# Shaping a minibinder against cell division cycle protein 27 homolog

Our target is the cell division cycle protein 27 homolog from Tylenchina.

Target sequence: MARVYGTTSVEEALGYLRKVSAVNPNDPFTLHAIGRQLYAISEYEDARSYFQKAEDVKNGFSASNLYYLGSCLHKTGNIEDAAECLKKALMLPARNTVDHKGKASARKLLVGIGVCEDEIAAIEHVDSKYETKSSKRT

Starting minibinder: SRLEAMAARLEALRELIELLESAKRSGEMDPEDADETLQMVRTMYINGRASFRAALREARRRRRRRQ

Here is the predicted structure of the unmutated complex.
Amino acid sequence: MARVYGTTSVEEALGYLRKVSAVNPNDPFTLHAIGRQLYAISEYEDARSYFQKAEDVKNGFSASNLYYLGSCLHKTGNIEDAAECLKKALMLPARNTVDHKGKASARKLLVGIGVCEDEIAAIEHVDSKYETKSSKRT
Amino acid sequence: SRLEAMAARLEALRELIELLESAKRSGEMDPEDADETLQMVRTMYINGRASFRAALREARRRRRRRQ
């Protein structure tokens, strides 16, 4: 069944994730995971909807979720909304390595959009355990 | 029941973990994306199991332990 990378595996993963979601439809982590599968196959509008639902259920639960939401907005041409969302991602503490990577990606995308690095530095939440990363890797 | 629903959710999460591990191993999924997704789903599984154990404990306490 799952022979073709990205399509068949995504359909199977979505099947299990929908079963998980049916038990708890307002679990922001499940909603985010669904969004990630759709994002992987470039279904950015549908992915955006799931990342948005996840944020709506529990505001600020995941900097990674806000990064992916902002990335979807950017990919669908909503540059101003993307920048706002990516800044929100940077204002959150990184709760795990996935959040840390998400914040790094958000930073990079904001620079690519043309947001000044001084503005980025002014708004970003300082993650003391991740701030030492400028001298070492995680 | 709620306990049955929690168990069904855990089973679906277990199946998903196996699928993602297999897809990563075979190269059918981007390994970095697979790792990030696995981290999230394993966390959901661990937390779900903790919630399930708590619900079982609560159900045992309520079954005629009203003082």
């Amino acid at each position: 069944m799952a022979r073709v990378y990205g399509t068949t595996s995504v359909e199977e993963a979505l099947g299990y994730l929908r079963k998980v979601s049916a038990v708890n439809p307002n679990d922001p982590f499940t909603l985010h995971a669904i969004g990630r599968q759709l994002y992987a196959i470039s279904e950015y509008e549908d992915a955006r909807s799931y990342f948005q639902k996840a944020e709506d259920v529990k505001n600020g639960f995941s900097a990674s979720n806000l990064y992916y939401l902002g990335s979807c907005l950017h990919k669908t041409g909503n540059i101003e909304d993307a920048a706002e969302c990516l800044k929100k991602a940077l204002m959150l503490p990184a709760r795990n390595t996935v959040d840390h990577k998400g914040k790094a990606s958000a930073r990079k995308l904001l620079v690519g959009i043309g947001v000044c690095e001084d503005e980025i530095a002014a708004i970003e939440h300082v993650d003391s355990k991740y701030e030492t990363k400028s001298s070492k890797r995680t | 029941s709620r306990l049955e629903a929690m168990a069904a959710r855990l089973e679906a999460l277990r199946e998903l973990i196996e699928l993602l591990e297999s897809a990563k191993r075979s190269g059918e999924m981007d390994p970095e994306d697979a790792d990030e997704t696995l981290q999230m789903v394993r966390t959901m599984y661990i937390n779900g199991r903790a919630s399930f154990r708590a619900a079982l404990r609560e159900a045992r306490r309520r079954r005629r332990r009203r003082q």

Every structure and binding effect you will meet here is computed rather than measured.

## Design 1

We begin in the binder's first helix with Leu19 to Phe. The leucine rests against the target's Glu12, Ala13 and Tyr16. Introducing this change greatly decreases predicted affinity. No reliable pose emerges; perhaps the ring is too bulky here. The start remains our working design.

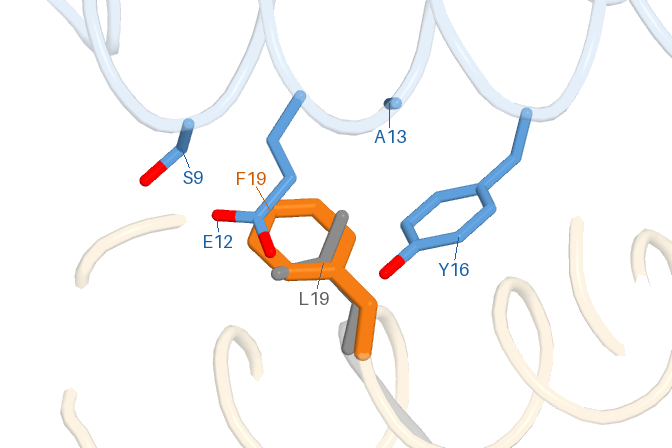
Leu19 to Phe near target Glu12, Ala13 and Tyr16, with the old side chain gray, the new one orange and target residues blue. Each close-up shows one of several predicted models, with close polar atoms joined by dashes; some don't hold up in repeat predictions, and the text doesn't count them.

## Design 2

In the same helix, take Arg9 to Met. The arginine lies against target Val20 and Val23 and forms a salt bridge with Asp27. This change is predicted to make binding far worse. The placement is uncertain, but methionine cannot form that salt bridge, which may explain the loss.

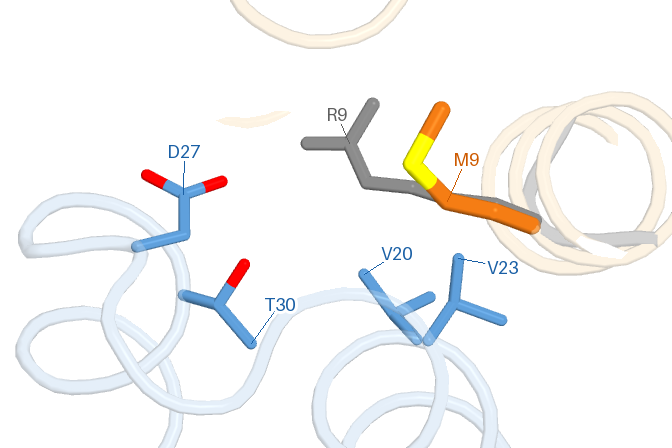
Arg9 to Met, laid onto the earlier pose, with target Val20, Val23 and Asp27.

## Design 3

Now we look at Met40 to Phe in the second helix, where methionine touches target His32 and Arg36. The prediction: enhanced binding. Phenylalanine meets target Phe29, His32 and Ser62, and binder Thr43 also reaches Phe29. Binder Met29 leaves target Tyr5, and binder Gln39 loses its hydrogen bond to target Thr97. A ring among aromatic neighbours plausibly outweighs those losses. This becomes the working design.

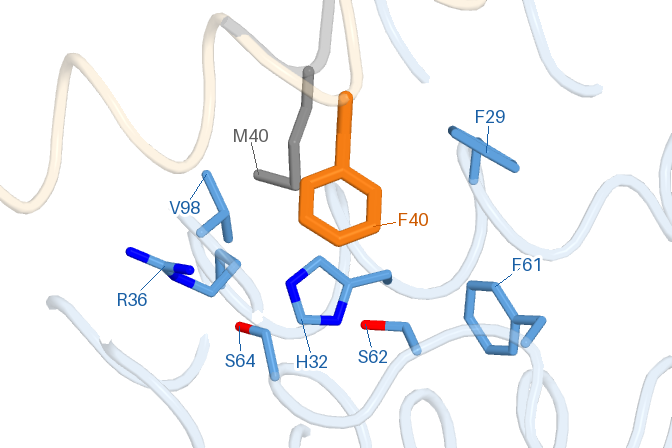
Met40 to Phe, with target Phe29, His32, Arg36 and Ser62.

## Design 4

Here we combine Glu28 to Ser and Thr37 to Leu. Glu28, in the binder's loop, touches target Tyr5 and hydrogen-bonds to Ser9; Thr37, in its second helix, only grazes target Arg36 and Gln37. Introducing both sharply lowers predicted affinity, leaving no dependable pose. Serine may be too short to reach, though either change could be responsible.

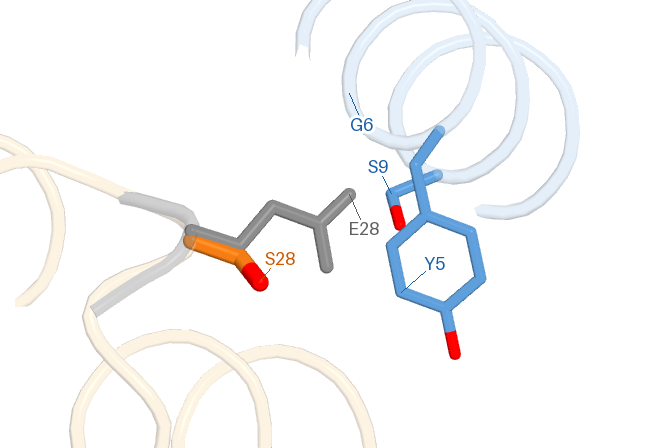
Glu28 to Ser, laid onto the earlier pose, with target Tyr5, Gly6 and Ser9.

## Design 5

We return to Leu19 to Phe, now with Phe40 in the binder. The leucine still touches target Glu12, Ala13 and Tyr16. The change makes the modelled binding worse. The ring keeps those partners and adds target Ser9, while binder Glu28 loses its hydrogen bond to that serine. Possibly the extra bulk disturbs the loop.

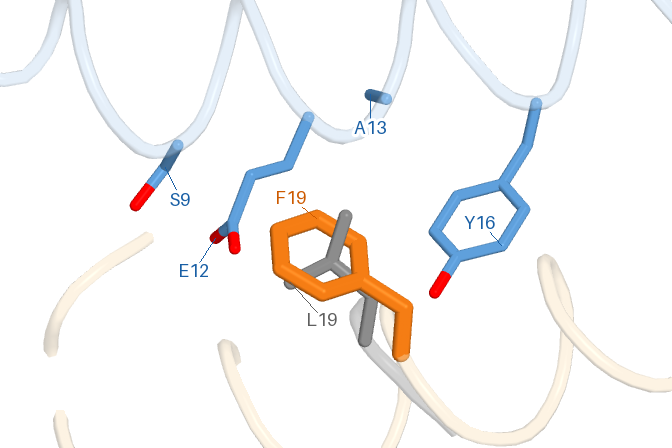
Leu19 to Phe, with target Ser9, Glu12, Ala13 and Tyr16.

## Design 6

Let's look at Glu28 to Tyr, replacing the loop glutamate that contacts target Tyr5 and Ser9. The predicted call is greatly reduced binding. We have no trustworthy pose, but a bulky, neutral ring may be unable to reproduce glutamate's hydrogen bond.

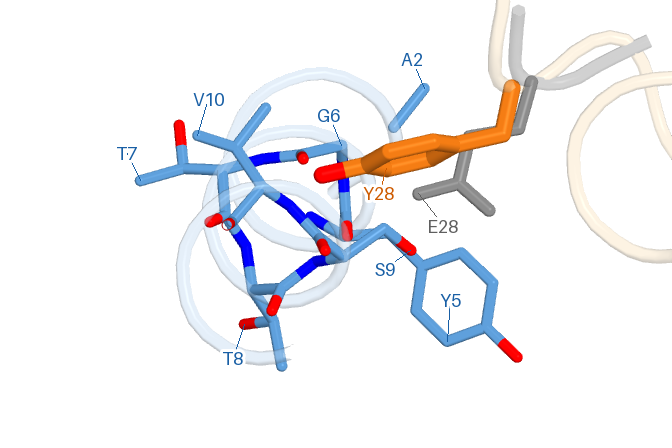
Glu28 to Tyr, laid onto the earlier pose, with target Tyr5, Gly6 and Ser9.

## Design 7

Next come Glu15 to Tyr and Glu36 to Leu, one in each helix. Glu15 leans on target Tyr16. Glu36 forms a salt bridge with target Arg36, hydrogen-bonds to Tyr68 and touches Val98. Introducing the pair greatly decreases computed affinity, and the pose is unresolved. Losing the salt bridge may contribute, but we cannot separate the changes here.

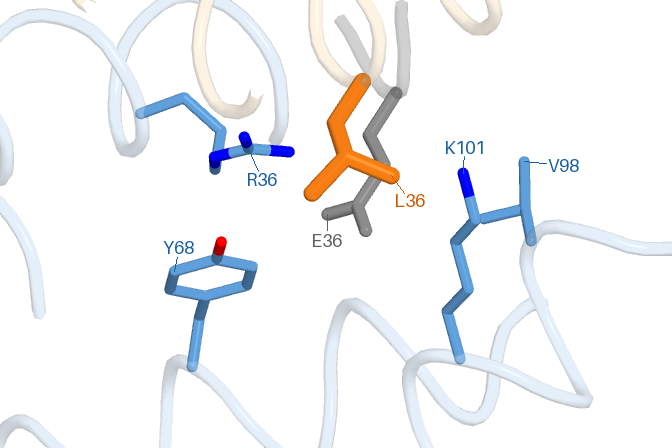
Glu36 to Leu, with target Arg36, Tyr68, Val98 and Lys101.

## Design 8

Consider Glu15 to Val with Leu16 to Met. Both original residues touch target Tyr16, and the leucine also meets Ala13 and Leu17. Together the changes are expected to make binding far worse. The binder cannot be placed reliably. Valine may weaken the first helix, or methionine may fit less snugly.

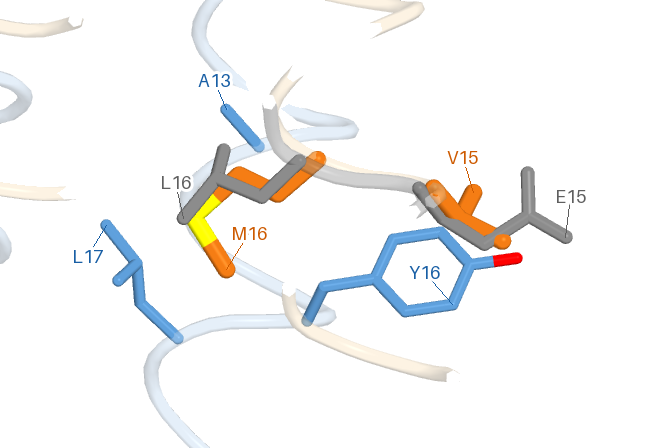
Glu15 to Val and Leu16 to Met, with target Ala13, Tyr16 and Leu17.

## Design 9

We look next at Arg9 to Ala with Leu19 to Tyr. The arginine contacts target Val20, Val23 and Asp27; the leucine, target Glu12, Ala13 and Tyr16. The prediction: much weaker binding, with no settled pose. The missing charge and the added ring both echo earlier losses, so either could matter.

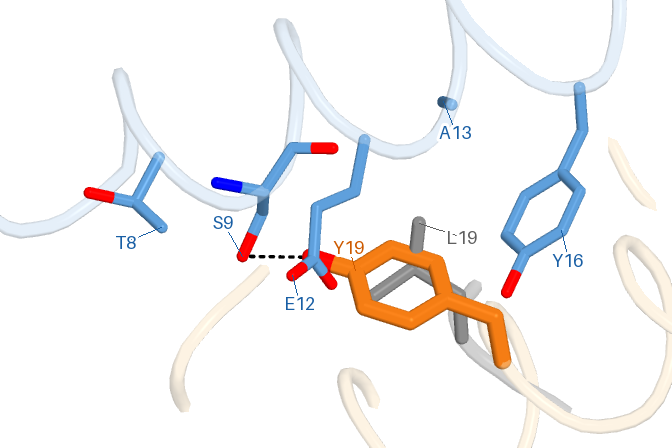
Leu19 to Tyr, with target Ser9, Glu12, Ala13 and Tyr16.

## Design 10

Back in the second helix, we have Met44 to His. Methionine sits against target Phe29 and Thr30. Introducing histidine causes a large drop in predicted affinity. Without a credible pose, we can only infer that this patch prefers a flexible, nonpolar side chain.

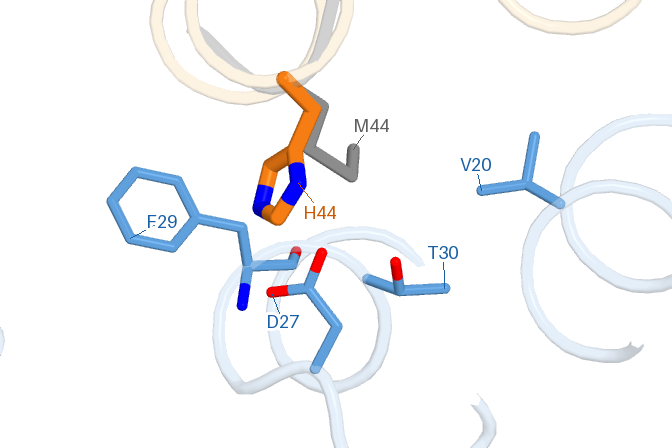
Met44 to His, laid onto the earlier pose, with target Phe29 and Thr30.

## Design 11

Now take Leu13 to Ile and Gln39 to Val. The leucine, in the first helix, touches target Val20; the glutamine, in the second, touches target Val98. These changes are predicted to make the binder bind better. Both positions keep their partners, and binder Arg9 gains a hydrogen bond to the backbone of target Val20. Branched, nonpolar side chains may suit these valines, though neither change can take sole credit. Both join Phe40 in the working design.

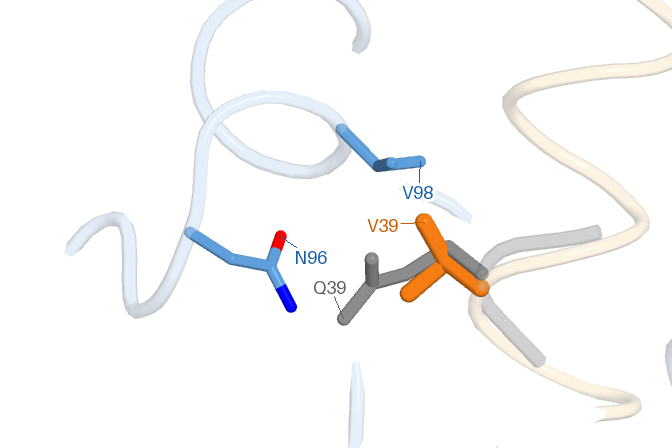
Gln39 to Val, with target Asn96 and Val98.

## Design 12

We turn to Phe40 to Leu, replacing the ring beside target Phe29, His32 and Ser62. The computed verdict is greatly reduced binding. No clear pose results. Since methionine also does worse than phenylalanine, being hydrophobic is probably not enough here.

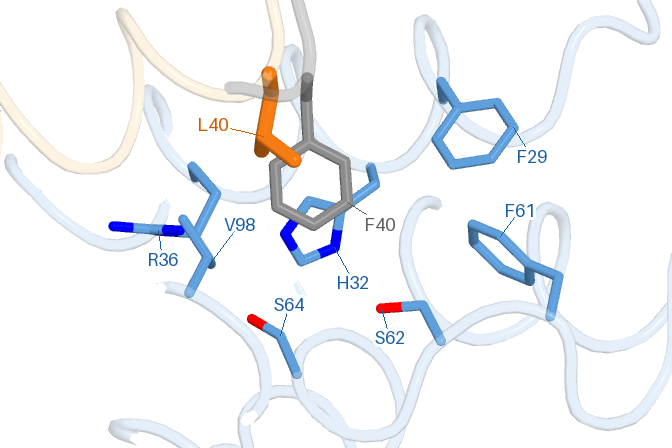
Phe40 to Leu, with target Phe29, His32 and Ser62.

## Design 13

In the loop, we try Glu28 to Met. The glutamate currently hydrogen-bonds to target Ser9. Introducing methionine sharply decreases modelled affinity. It touches target Tyr5 but gives up the Ser9 bond, and binder Glu15 loses a hydrogen bond to target Tyr16. Alongside the serine and tyrosine results, this suggests that glutamate's reach and polar tip both matter.

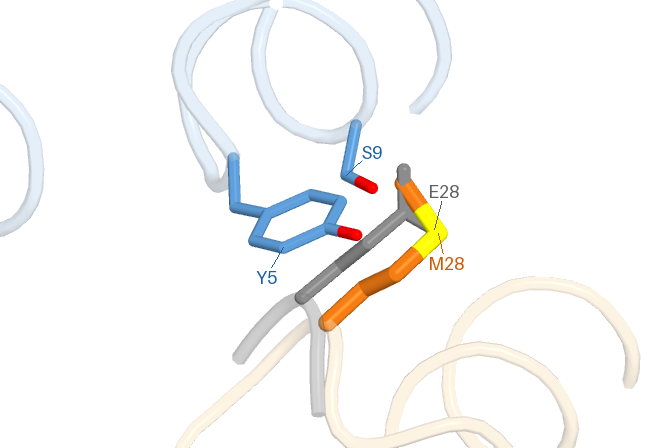
Glu28 to Met, with target Tyr5 and Ser9.

## Design 14

What about Phe40 to His? Phenylalanine's partners are again target Phe29, His32 and Ser62. The change makes predicted binding far worse, and the placement is doubtful. Histidine is aromatic but smaller and more polar, so the site seems to want a large, nonpolar ring.

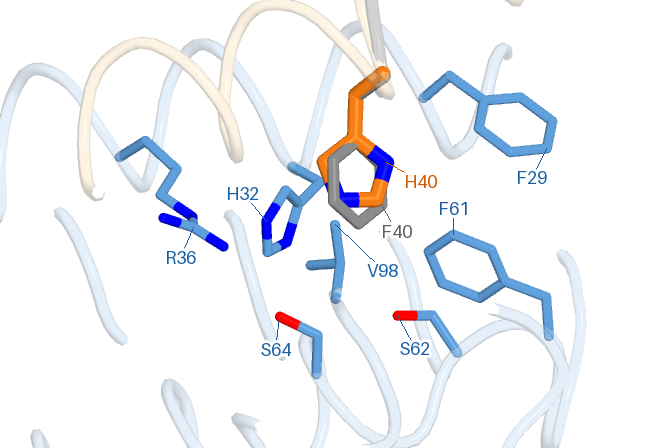
Phe40 to His, laid onto the earlier pose, with target Phe29, His32 and Ser62.

## Design 15

Let's examine Ala12 to Gln with Leu16 to Phe, in the first helix. The alanine only brushes target Tyr16, Lys19 and Val20, while the leucine nestles against target Ala13, Tyr16 and Leu17. The prediction: much weaker binding. Both replacements keep those neighbours. Binder Glu36 gains a salt bridge to target Lys101, and binder Glu15 loses its hydrogen bond to target Tyr16. These shifts hardly explain so large a drop.

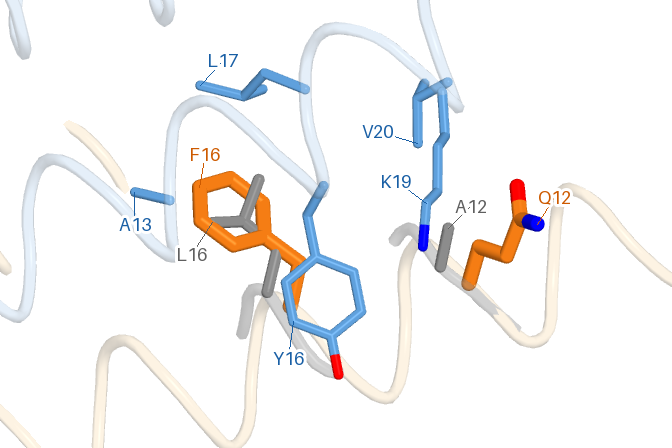
Ala12 to Gln and Leu16 to Phe, with target Ala13, Tyr16, Leu17, Lys19 and Val20.

## Design 16

Here is Asp33 to Glu, where the second helix forms a salt bridge with target Arg36. Introducing it leaves predicted affinity about unchanged. The bridge survives, although binder Glu36 no longer packs against that arginine. Charge seems to matter more than length here. The working design keeps Asp33.

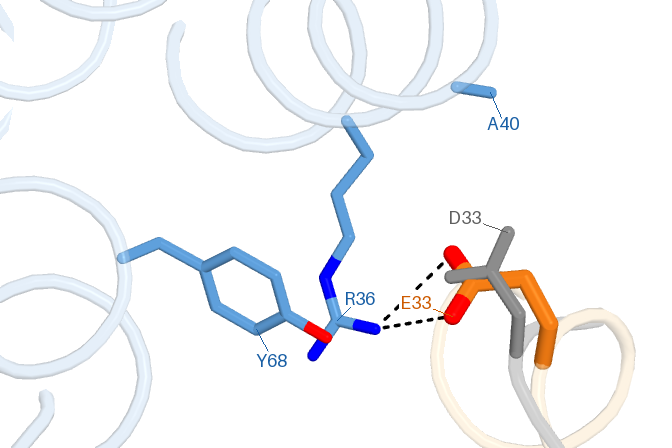
Asp33 to Glu, with target Arg36, Ala40 and Tyr68.

## Design 17

Now we take Glu36 to Leu alone. The glutamate touches target Val98 and Arg36, pairing with the arginine's charge. This change is predicted to make binding worse. Leucine contacts target Val98 and Lys101, but that packing apparently cannot replace the salt bridge.

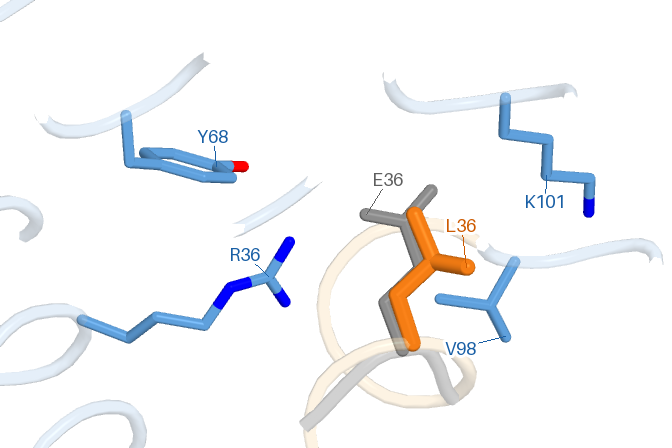
Glu36 to Leu, with target Arg36, Val98 and Lys101.

## Design 18

We look at Leu19 to Phe with Glu36 to Asp. The leucine meets target Glu12, Ala13 and Tyr16; the glutamate, target Arg36 and Val98. The predicted call is reduced binding. Both keep those partners, and aspartate forms salt bridges with target Arg36 and Lys101.

Binder Ala12 and Glu15 gain contacts with target Lys19, and binder Glu28 gains a backbone hydrogen bond with target Ser9. However, Glu15 loses its hydrogen bond to target Tyr16, and binder Leu16 leaves target Ala13. Given its earlier results, the ring may be unsettling the first helix, though aspartate could contribute.

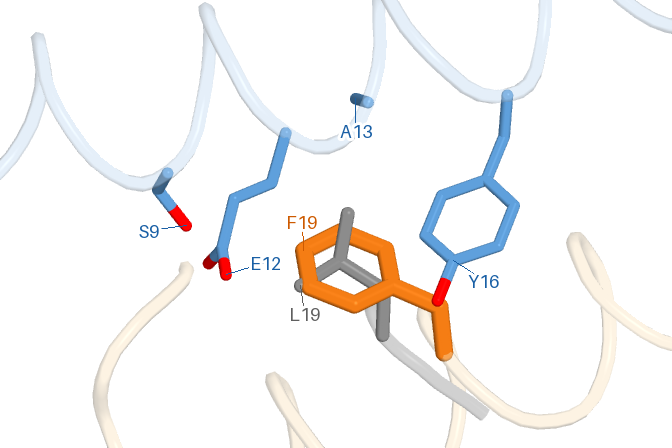
Leu19 to Phe, with target Ser9, Glu12, Ala13 and Tyr16.

## What this target wants

The best overall is design 11, carrying Leu13 to Ile, Gln39 to Val and Met40 to Phe. It is predicted to bind far better than the start, with a confidently modelled interface.

Final sequence: SRLEAMAARLEAIRELIELLESAKRSGEMDPEDADETLVFVRTMYINGRASFRAALREARRRRRRRQ

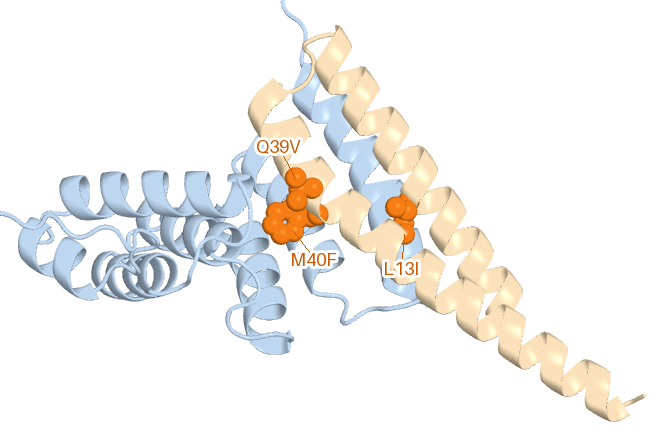
The final complex, with the target pale blue, the binder pale orange and side chains that differ from the start as orange spheres.

So what do the predictions favor? On the binder's second helix, they favor phenylalanine at position 40, against target Phe29 and His32, with methionine nearby at 44. They favor acids facing target Arg36: aspartate or glutamate at 33, and glutamate at 36. Valine at 39 and isoleucine at 13 are supported as a pair.

On the first helix, they favor keeping arginine at 9 for target Asp27, and leucine at 19 beside target Ala13 and Tyr16. Binder Glu15 and Leu16 also look worth keeping, although that evidence comes only from combined changes. In the loop, they favor glutamate at 28, reaching target Ser9.

The predictions argue against aromatic rings at 19, leucine or histidine at 40, histidine at 44, and trading the charged residues at 9, 28 or 36 for nonpolar ones.